# Side-chain changes in a minibinder against a bacterial DUF3795 domain-containing protein

Target sequence: MRCKRHPEQEAMALCEKFQVGYCHLCCEDPELPEGCQCSSPNVHCQFRTRCIVWEMSKKRRRRLLEAQG

Starting minibinder, 83 residues: SSEVLRRALERIASLFPGEPELIRKLRSLVREFRRERRRRRFRRAARRVFRMFGRREPSISPFLADVLADWFANVVIEVVESQ

Predicted structure:
Amino acid sequence: MRCKRHPEQEAMALCEKFQVGYCHLCCEDPELPEGCQCSSPNVHCQFRTRCIVWEMSKKRRRRLLEAQG
Amino acid sequence: SSEVLRRALERIASLFPGEPELIRKLRSLVREFRRERRRRRFRRAARRVFRMFGRREPSISPFLADVLADWFANVVIEVVESQ
Repeated sequence: MRCKRHPEQEAMALCEKFQVGYCHLCCEDPELPEGCQCSSPNVHCQFRTRCIVWEMSKKRRRRLLEAQG
Repeated sequence: SSEVLRRALERIASLFPGEPELIRKLRSLVREFRRERRRRRFRRAARRVFRMFGRREPSISPFLADVLADWFANVVIEVVESQ
């Protein structure tokens, strides 16, 4: 599957629920707007415990909270 | 299932091309976890391994290495503890 933002790149992380791919460029920068992150963090997802996109979202959120405090 | 773990290892292999040692170390860590069932020890070991090999891959930052380690550990713990 190809990255949504960078179609020339292979996806390294996949949102299986919405079939959206994110390449290493989208995942590398935790500050990148609209980068690798879960689009429905408050809704049940059957893939969550084995989802790189979700794990990325948790770490991005943690980093943002640390910057505010 | 073993299919979930196999797919996780294949994903890692694609992200670290030419690093068969990484895959061997991860399999060894999984084997140790199956025996010992020590979650914290396993998570720390996984982070150490991914940080070590992430330094060799320009596309893998320390941030991304930690994400991959935590993700892999979550997958393994879920698979092993459900068997």

The site on the target, a bacterial DUF3795 domain-containing protein, combines nonpolar side chains (Met12, Ile52, Met56) with charged ones (Glu28, Arg50, Glu55, Lys59). The starting binder meets it mainly through helix 4, with further contacts from helix 1 and a loop. All structures and binding effects here are computed, not measured, and may be mistaken.

Each round mutates the reference, meaning the best design so far. Mutations come in pairs, so an outcome cannot be assigned to either one alone. Target residues are labelled as such, and all others belong to the binder.

## Round 1: Val4Ala and Glu78Trp

Val4, in helix 1, rests against target Arg50, while Glu78, in helix 4, hydrogen-bonds to target Thr49. The pair is predicted to be harmless but no improvement, and the reference stands. Ala4 makes no lasting contact, Trp78 lies against target Arg50, and Leu64 reaches target Glu28. The new packing may simply offset what is lost.

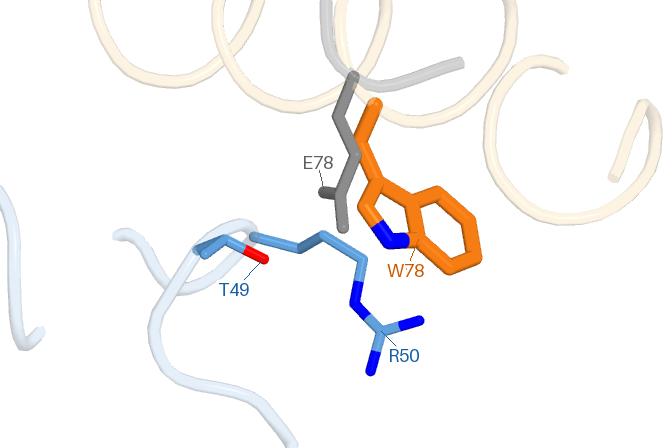
Glu78Trp beside target Thr49 and Arg50, with the old side chain gray, the new one orange and target residues blue. These views use one predicted model apiece and draw its polar contacts as dashes; the text counts only contacts that most of the models share.

## Round 2: Leu15Phe and Val67Ile

Leu15, in helix 1, touches target Met12, and Val67, in helix 4, sits among target Glu55, Met56 and Lys59. The variant underperforms in silico and is set aside. It cannot be placed reliably on the target, so contacts offer no explanation, although both side chains grow and crowding is possible.

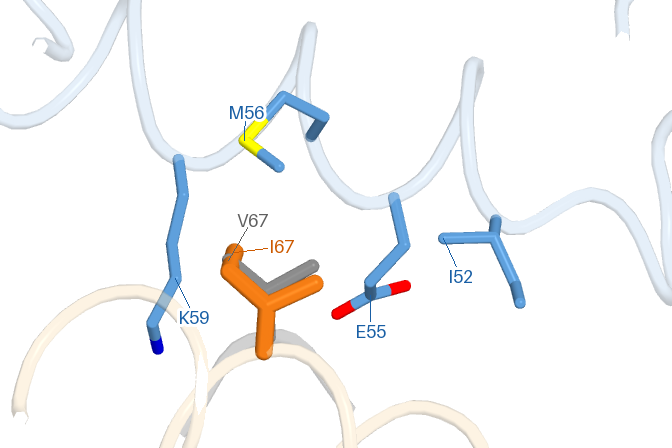
Val67Ile with target Ile52, Glu55, Met56 and Lys59.

## Round 3: Phe63Tyr and Leu64Ile

In helix 4, Phe63 contacts target Pro30, Met56 and Lys59, and Leu64 contacts target Met12. Predicted affinity rises, and this design becomes the reference.

Tyr63 lies along target Lys59 and Arg63 and hydrogen-bonds to the backbone of target Arg60. Ile64 touches target His24, Glu28 and Met56 as well as Met12. A ring with a polar tip plausibly suits these charged surroundings, while isoleucine, which branches nearer the backbone, may fit its patch more fully than leucine.

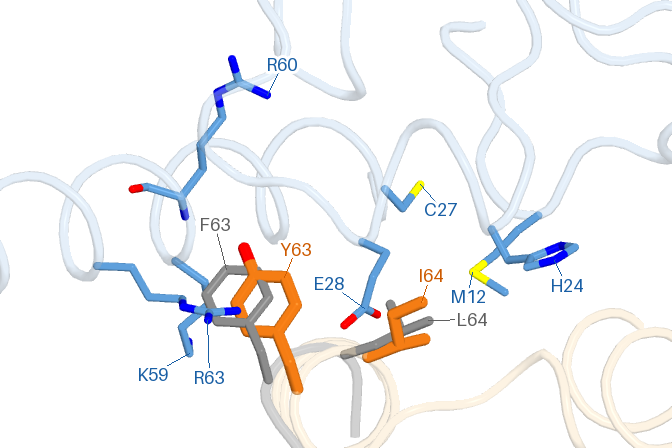
Phe63Tyr and Leu64Ile with target Met12, His24, Glu28, Lys59, Arg60 and Arg63.

## Round 4: Arg11Lys and Ser61Asn

Arg11, in helix 1, leans on target Ile52, and the loop residue Ser61 hydrogen-bonds to target Glu28. These mutations are predicted to be harmful and are dropped. Lys11 keeps the old contact and adds a hydrogen bond to the backbone of target Met12, but Asn61 only touches target Glu28. Packing also disappears between Ser59 and target His24, and between Asp70 and target Lys59. A less well seated loop may outweigh the added bond.

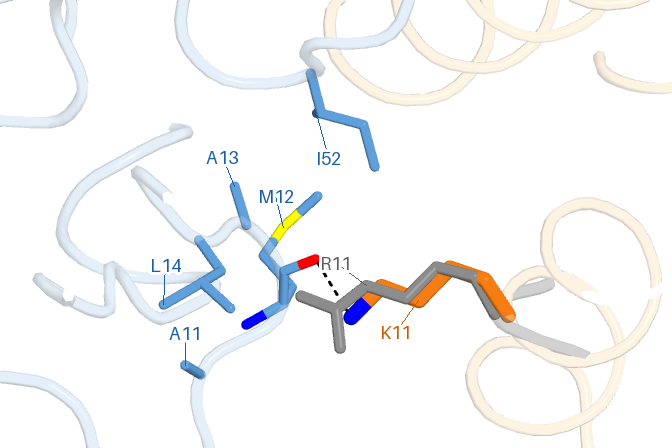
Arg11Lys near target Met12, Ala13, Leu14 and Ile52.

## Round 5: Ile64Glu and Asp70Ser

Ile64 nestles among target Met12, His24, Glu28 and Met56. Asp70, in helix 4, forms a salt bridge with target Lys59 while lying near the like charge of target Glu55. Predicted affinity falls sharply, leaving the reference unchanged.

Glu64 hydrogen-bonds to target His24 but loses target Met56, and Ser70 trades the salt bridge for a hydrogen bond to target Glu55. Glu78 also loses its bond to target Thr49. The new hydrogen bonds probably cannot repay the cost of breaking an ion pair and putting a carboxylate in a partly nonpolar patch.

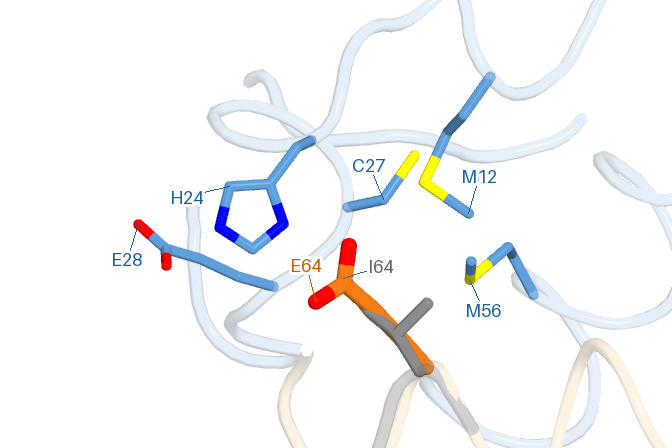
Ile64Glu among target Met12, His24, Cys27, Glu28 and Met56.

## Round 6: Asp70Glu and Glu78Arg

Asp70 pairs with target Lys59 next to target Glu55, and Glu78 hydrogen-bonds to target Thr49. The variant outperforms the reference in silico and replaces it.

Glu70 keeps the salt bridge and remains near target Glu55, while Arg78 rests against target Thr49. Tyr63 loses its backbone hydrogen bond, but Arg47 is no longer close to target Lys59. Relief of that repulsion may contribute, as may the longer reach of glutamate.

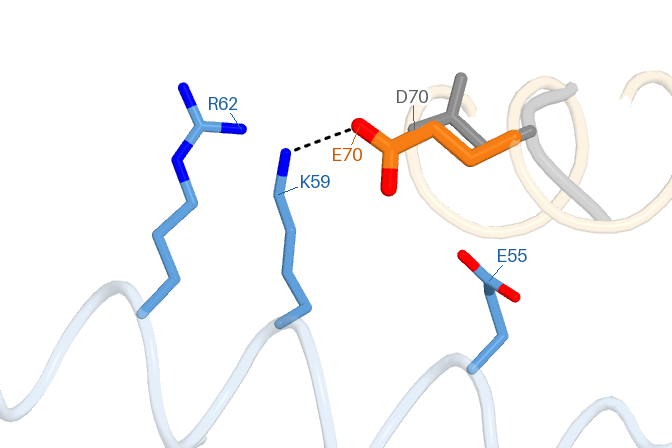
Asp70Glu with target Glu55, Lys59 and Arg62.

## Round 7: Tyr63Phe and Arg78Asn

Tyr63 now contacts target Glu28, Lys59 and Arg63, and Arg78 contacts target Thr49. The pair is predicted to destabilize the complex and is not kept. Phe63 leaves target Glu28 and picks up target Met56 and Arg60, while Asn78 only grazes target Thr49. Leu68 gains target Met12, but Ile64 loses target Cys27 and Met56. The tyrosine hydroxyl may help position the ring and its neighbour, though the shorter residue at 78 could also matter.

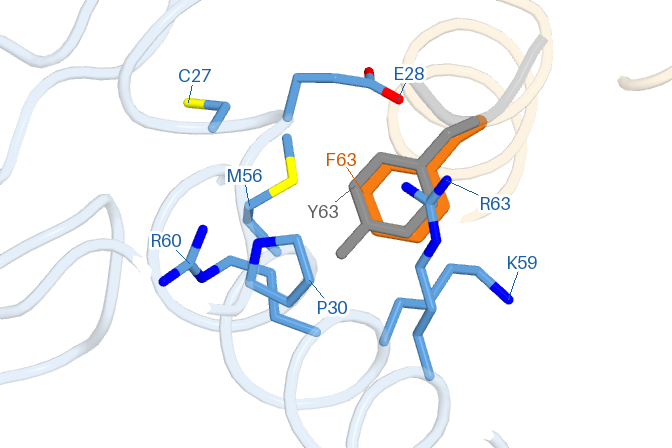
Tyr63Phe with target Glu28, Met56, Lys59, Arg60 and Arg63.

## Round 8: Leu15Phe and Glu70Arg

Leu15 touches target Met12, and Glu70 holds the salt bridge to target Lys59. In silico this variant underperforms by a wide margin and is discarded. Phe15 reaches target Met12 and Ile52, while Leu68 loses the latter. Arg70 brings positive charge close to target Lys59 and Arg62. Repulsion is a likely cause, even though Asp66 now pairs with that lysine.

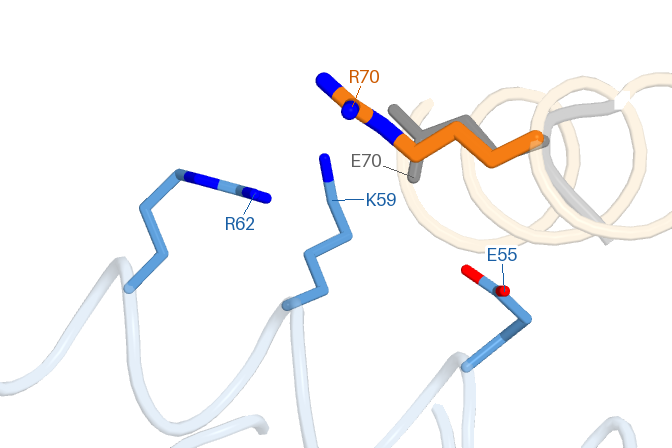
Glu70Arg with target Glu55, Lys59 and Arg62.

## Round 9: Ser59Val and Arg78Ile

Ser59, in the loop, lies against target His24, and Arg78 against target Thr49. The mutations are predicted to be strongly harmful, so the reference stays. Ile78 preserves its contact, but Val59 has no stable partner and Glu70 loses its salt bridge. Replacing a small polar loop residue with a nonpolar one may shift the way helix 4 sits.

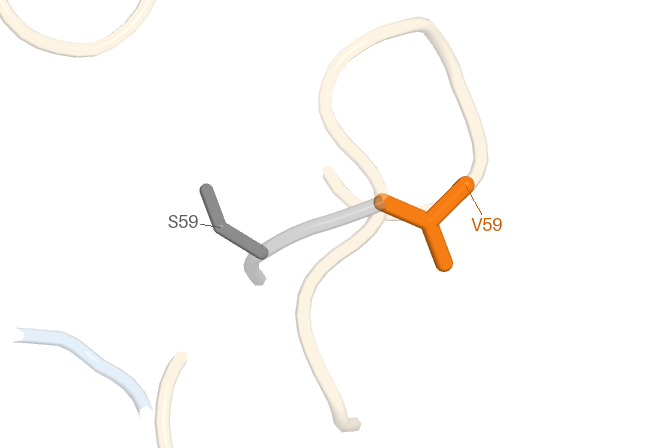
Ser59Val, with the old binder laid onto the new pose and no target residue near enough to draw.

## Round 10: Tyr63Arg and Trp71Phe

Tyr63 touches target Glu28, Lys59 and Arg63. Trp71, in helix 4, covers target Arg50, Cys51, Ile52 and Glu55 and hydrogen-bonds to the backbone of target Arg50. Predicted affinity falls steeply, and neither mutation is retained.

The binder's new Arg63 touches target Pro30 but approaches the like charge of target Arg63. Phe71 keeps the same neighbours yet lacks the indole NH needed for the hydrogen bond, and Val75 loses target Arg50. Both the repulsion and the missing bond could contribute.

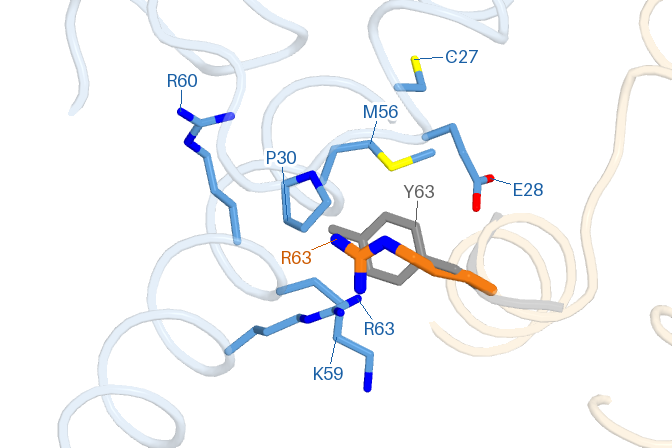
Tyr63Arg with target Glu28, Pro30, Lys59 and Arg63.

## Round 11: Tyr63Ser and Asp66Glu

Tyr63 spans target Glu28, Lys59 and Arg63, whereas Asp66, in helix 4, only brushes target Lys59. The variant underperforms in silico and is not adopted. Ser63 hydrogen-bonds to target Arg63, Glu66 remains marginal, and the Glu70 salt bridge is lost. A hydroxyl without the ring's packing surface seems insufficient here.

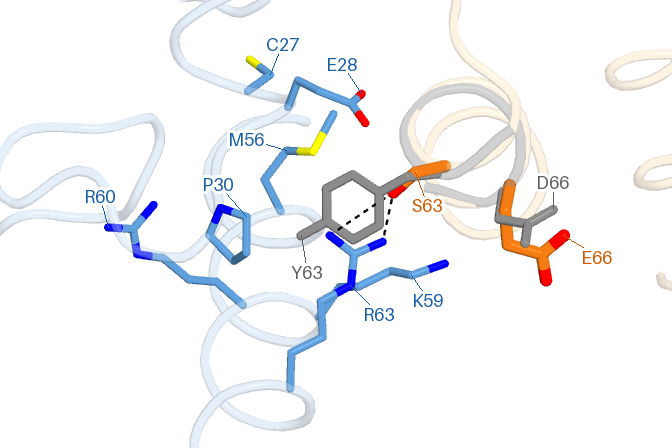
Tyr63Ser and Asp66Glu with target Glu28, Met56, Lys59 and Arg63.

## Round 12: Tyr63Met and Asp66Trp

The same positions change again: Tyr63, against target Glu28, Lys59 and Arg63, and Asp66, at the fringe of target Lys59. This combination is predicted to destabilize the complex, and the reference holds. Met63 keeps the tyrosine's partners and adds target Met56, and Trp66 lies on target Lys59. However, Ile64 loses target Met56 and Glu70 moves away from target Glu55. The contacts do not clearly explain the outcome.

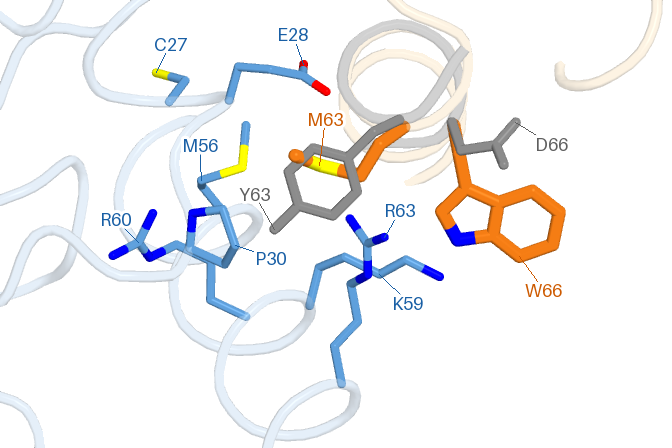
Tyr63Met and Asp66Trp with target Glu28, Met56, Lys59 and Arg63.

## Round 13: Arg11Tyr and Arg78Val

In the current reference, Arg11 hydrogen-bonds to the backbone of target Met12, and Arg78 touches target Thr49. Predicted affinity falls, and the pair is dropped. Tyr11 keeps the backbone bond and also packs against that methionine. Valine may be too short for position 78, where it makes no persistent contact, and the separation of Ile64 from target Met56 may add to the cost.

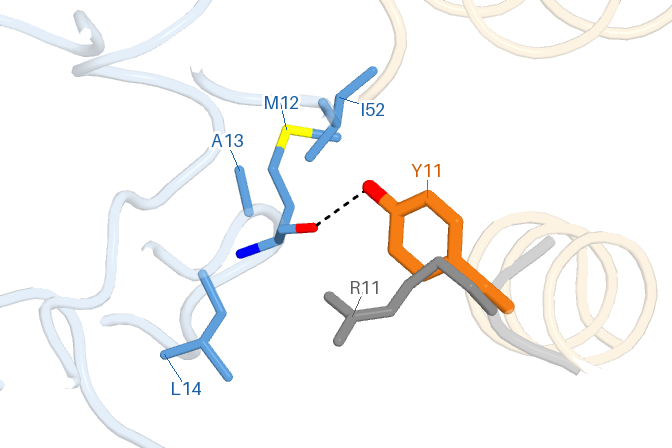
Arg11Tyr near target Met12, Ala13, Leu14 and Ile52.

## Round 14: Ser61Tyr and Tyr63Phe

Ser61 hydrogen-bonds to target Glu28, which Tyr63 also touches, along with target Lys59 and Arg63. The pair is predicted to be very harmful and is rejected. No dependable binding arrangement emerges, so new contacts cannot be read. The result does agree with rounds 4 and 7, which also removed one or the other of these hydroxyls.

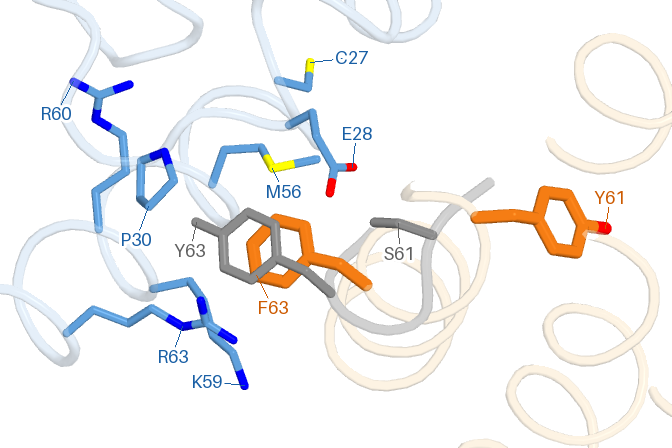
Tyr63Phe and Ser61Tyr, with the variant laid onto the earlier design's pose, near target Glu28, Pro30, Lys59 and Arg63.

## Round 15: Arg11Phe and Asn74Thr

Arg11 hydrogen-bonds to the backbone of target Met12, and Asn74, in helix 4, to target Glu55. This design greatly underperforms in silico, and the reference remains. Its position on the target is too uncertain to interpret. On chemistry alone, the phenylalanine side chain cannot make the first bond, and threonine may not reach far enough for the second.

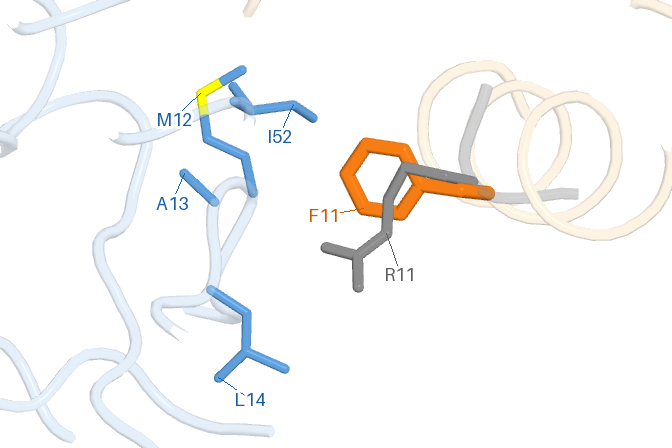
Arg11Phe near target Met12, Ala13, Leu14 and Ile52.

## Round 16: Arg7Glu and Ser59Thr

Arg7, in helix 1, forms a salt bridge with target Glu16 but also sits near the positive charge of target Arg50. Ser59 touches target His24. The mutations are predicted to stabilize the complex, and both enter the reference.

Glu7 now pairs with target Arg50, and Thr59 maintains the histidine contact. Turning repulsion into attraction probably outweighs the loss of the old salt bridge. Threonine resembles the valine of round 9 in shape, which suggests that a hydroxyl matters at position 59.

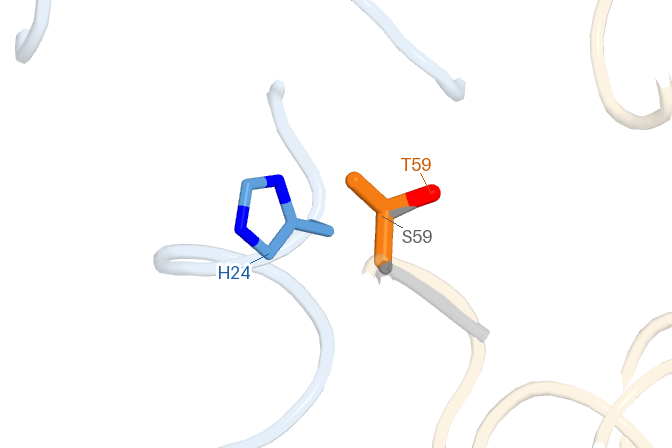
Ser59Thr beside target His24.

## Round 17: Asp66Arg and Val75His

Asp66 hardly reaches target Lys59, and Val75, in helix 4, rests on target Arg50. A large fall in predicted affinity follows, so the reference is retained. Arg66 presses a like charge against target Lys59, and His75 still contacts target Arg50. Arg11 gains target Ile52 and Arg78 bonds to the backbone of target Thr49, while Glu70 loses its packing with target Glu55. Repulsion at 66, or a poor fit for the larger, more polar histidine, may override the gains.

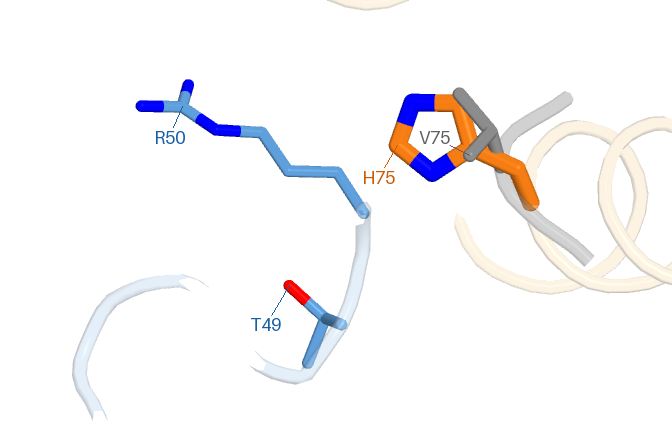
Val75His beside target Thr49 and Arg50.

## The final design

The best design is that of round 16: SSEVLREALERIASLFPGEPELIRKLRSLVREFRRERRRRRFRRAARRVFRMFGRREPTISPYIADVLAEWFANVVIRVVESQ

It carries Arg7Glu, Ser59Thr, Phe63Tyr, Leu64Ile, Asp70Glu and Glu78Arg. It far outperforms the starting binder in silico, and its interface is predicted with confidence.

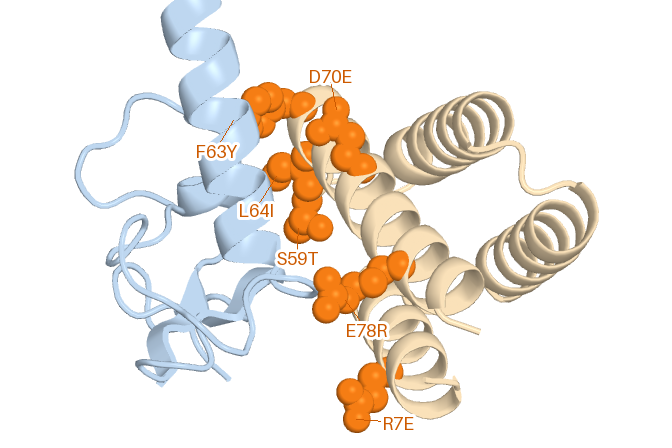
The whole final complex, with the target pale blue, the binder pale orange and side chains that differ from the start as orange spheres.

## What this target wants from a binder

The predictions favor an interface carried by helix 4. Branched nonpolar residues at 64, 67 and 68 together cover target Met12, Ile52 and Met56. Trp71 supplies both broad packing and a backbone hydrogen bond, supported by Asn74 at target Glu55 and Val75 at target Arg50. Tyrosine is preferred at 63, where designs with phenylalanine, arginine, serine or methionine all fare less well.

Around this core, the predictions favor complementary charge: glutamate at 70 for target Lys59, and at 7 for target Arg50. They also favor small hydroxyl-bearing loop residues at 59 and 61, facing target His24 and Glu28, and the retention of Arg11, Leu15 and Arg78.

The features to avoid, each inferred from paired mutations, are positive charge at 63, 66 or 70 opposite the target's basic helix, an acid at 64, extra bulk at 15, 67 or 75, and loss of the hydrogen-bond donor at 71.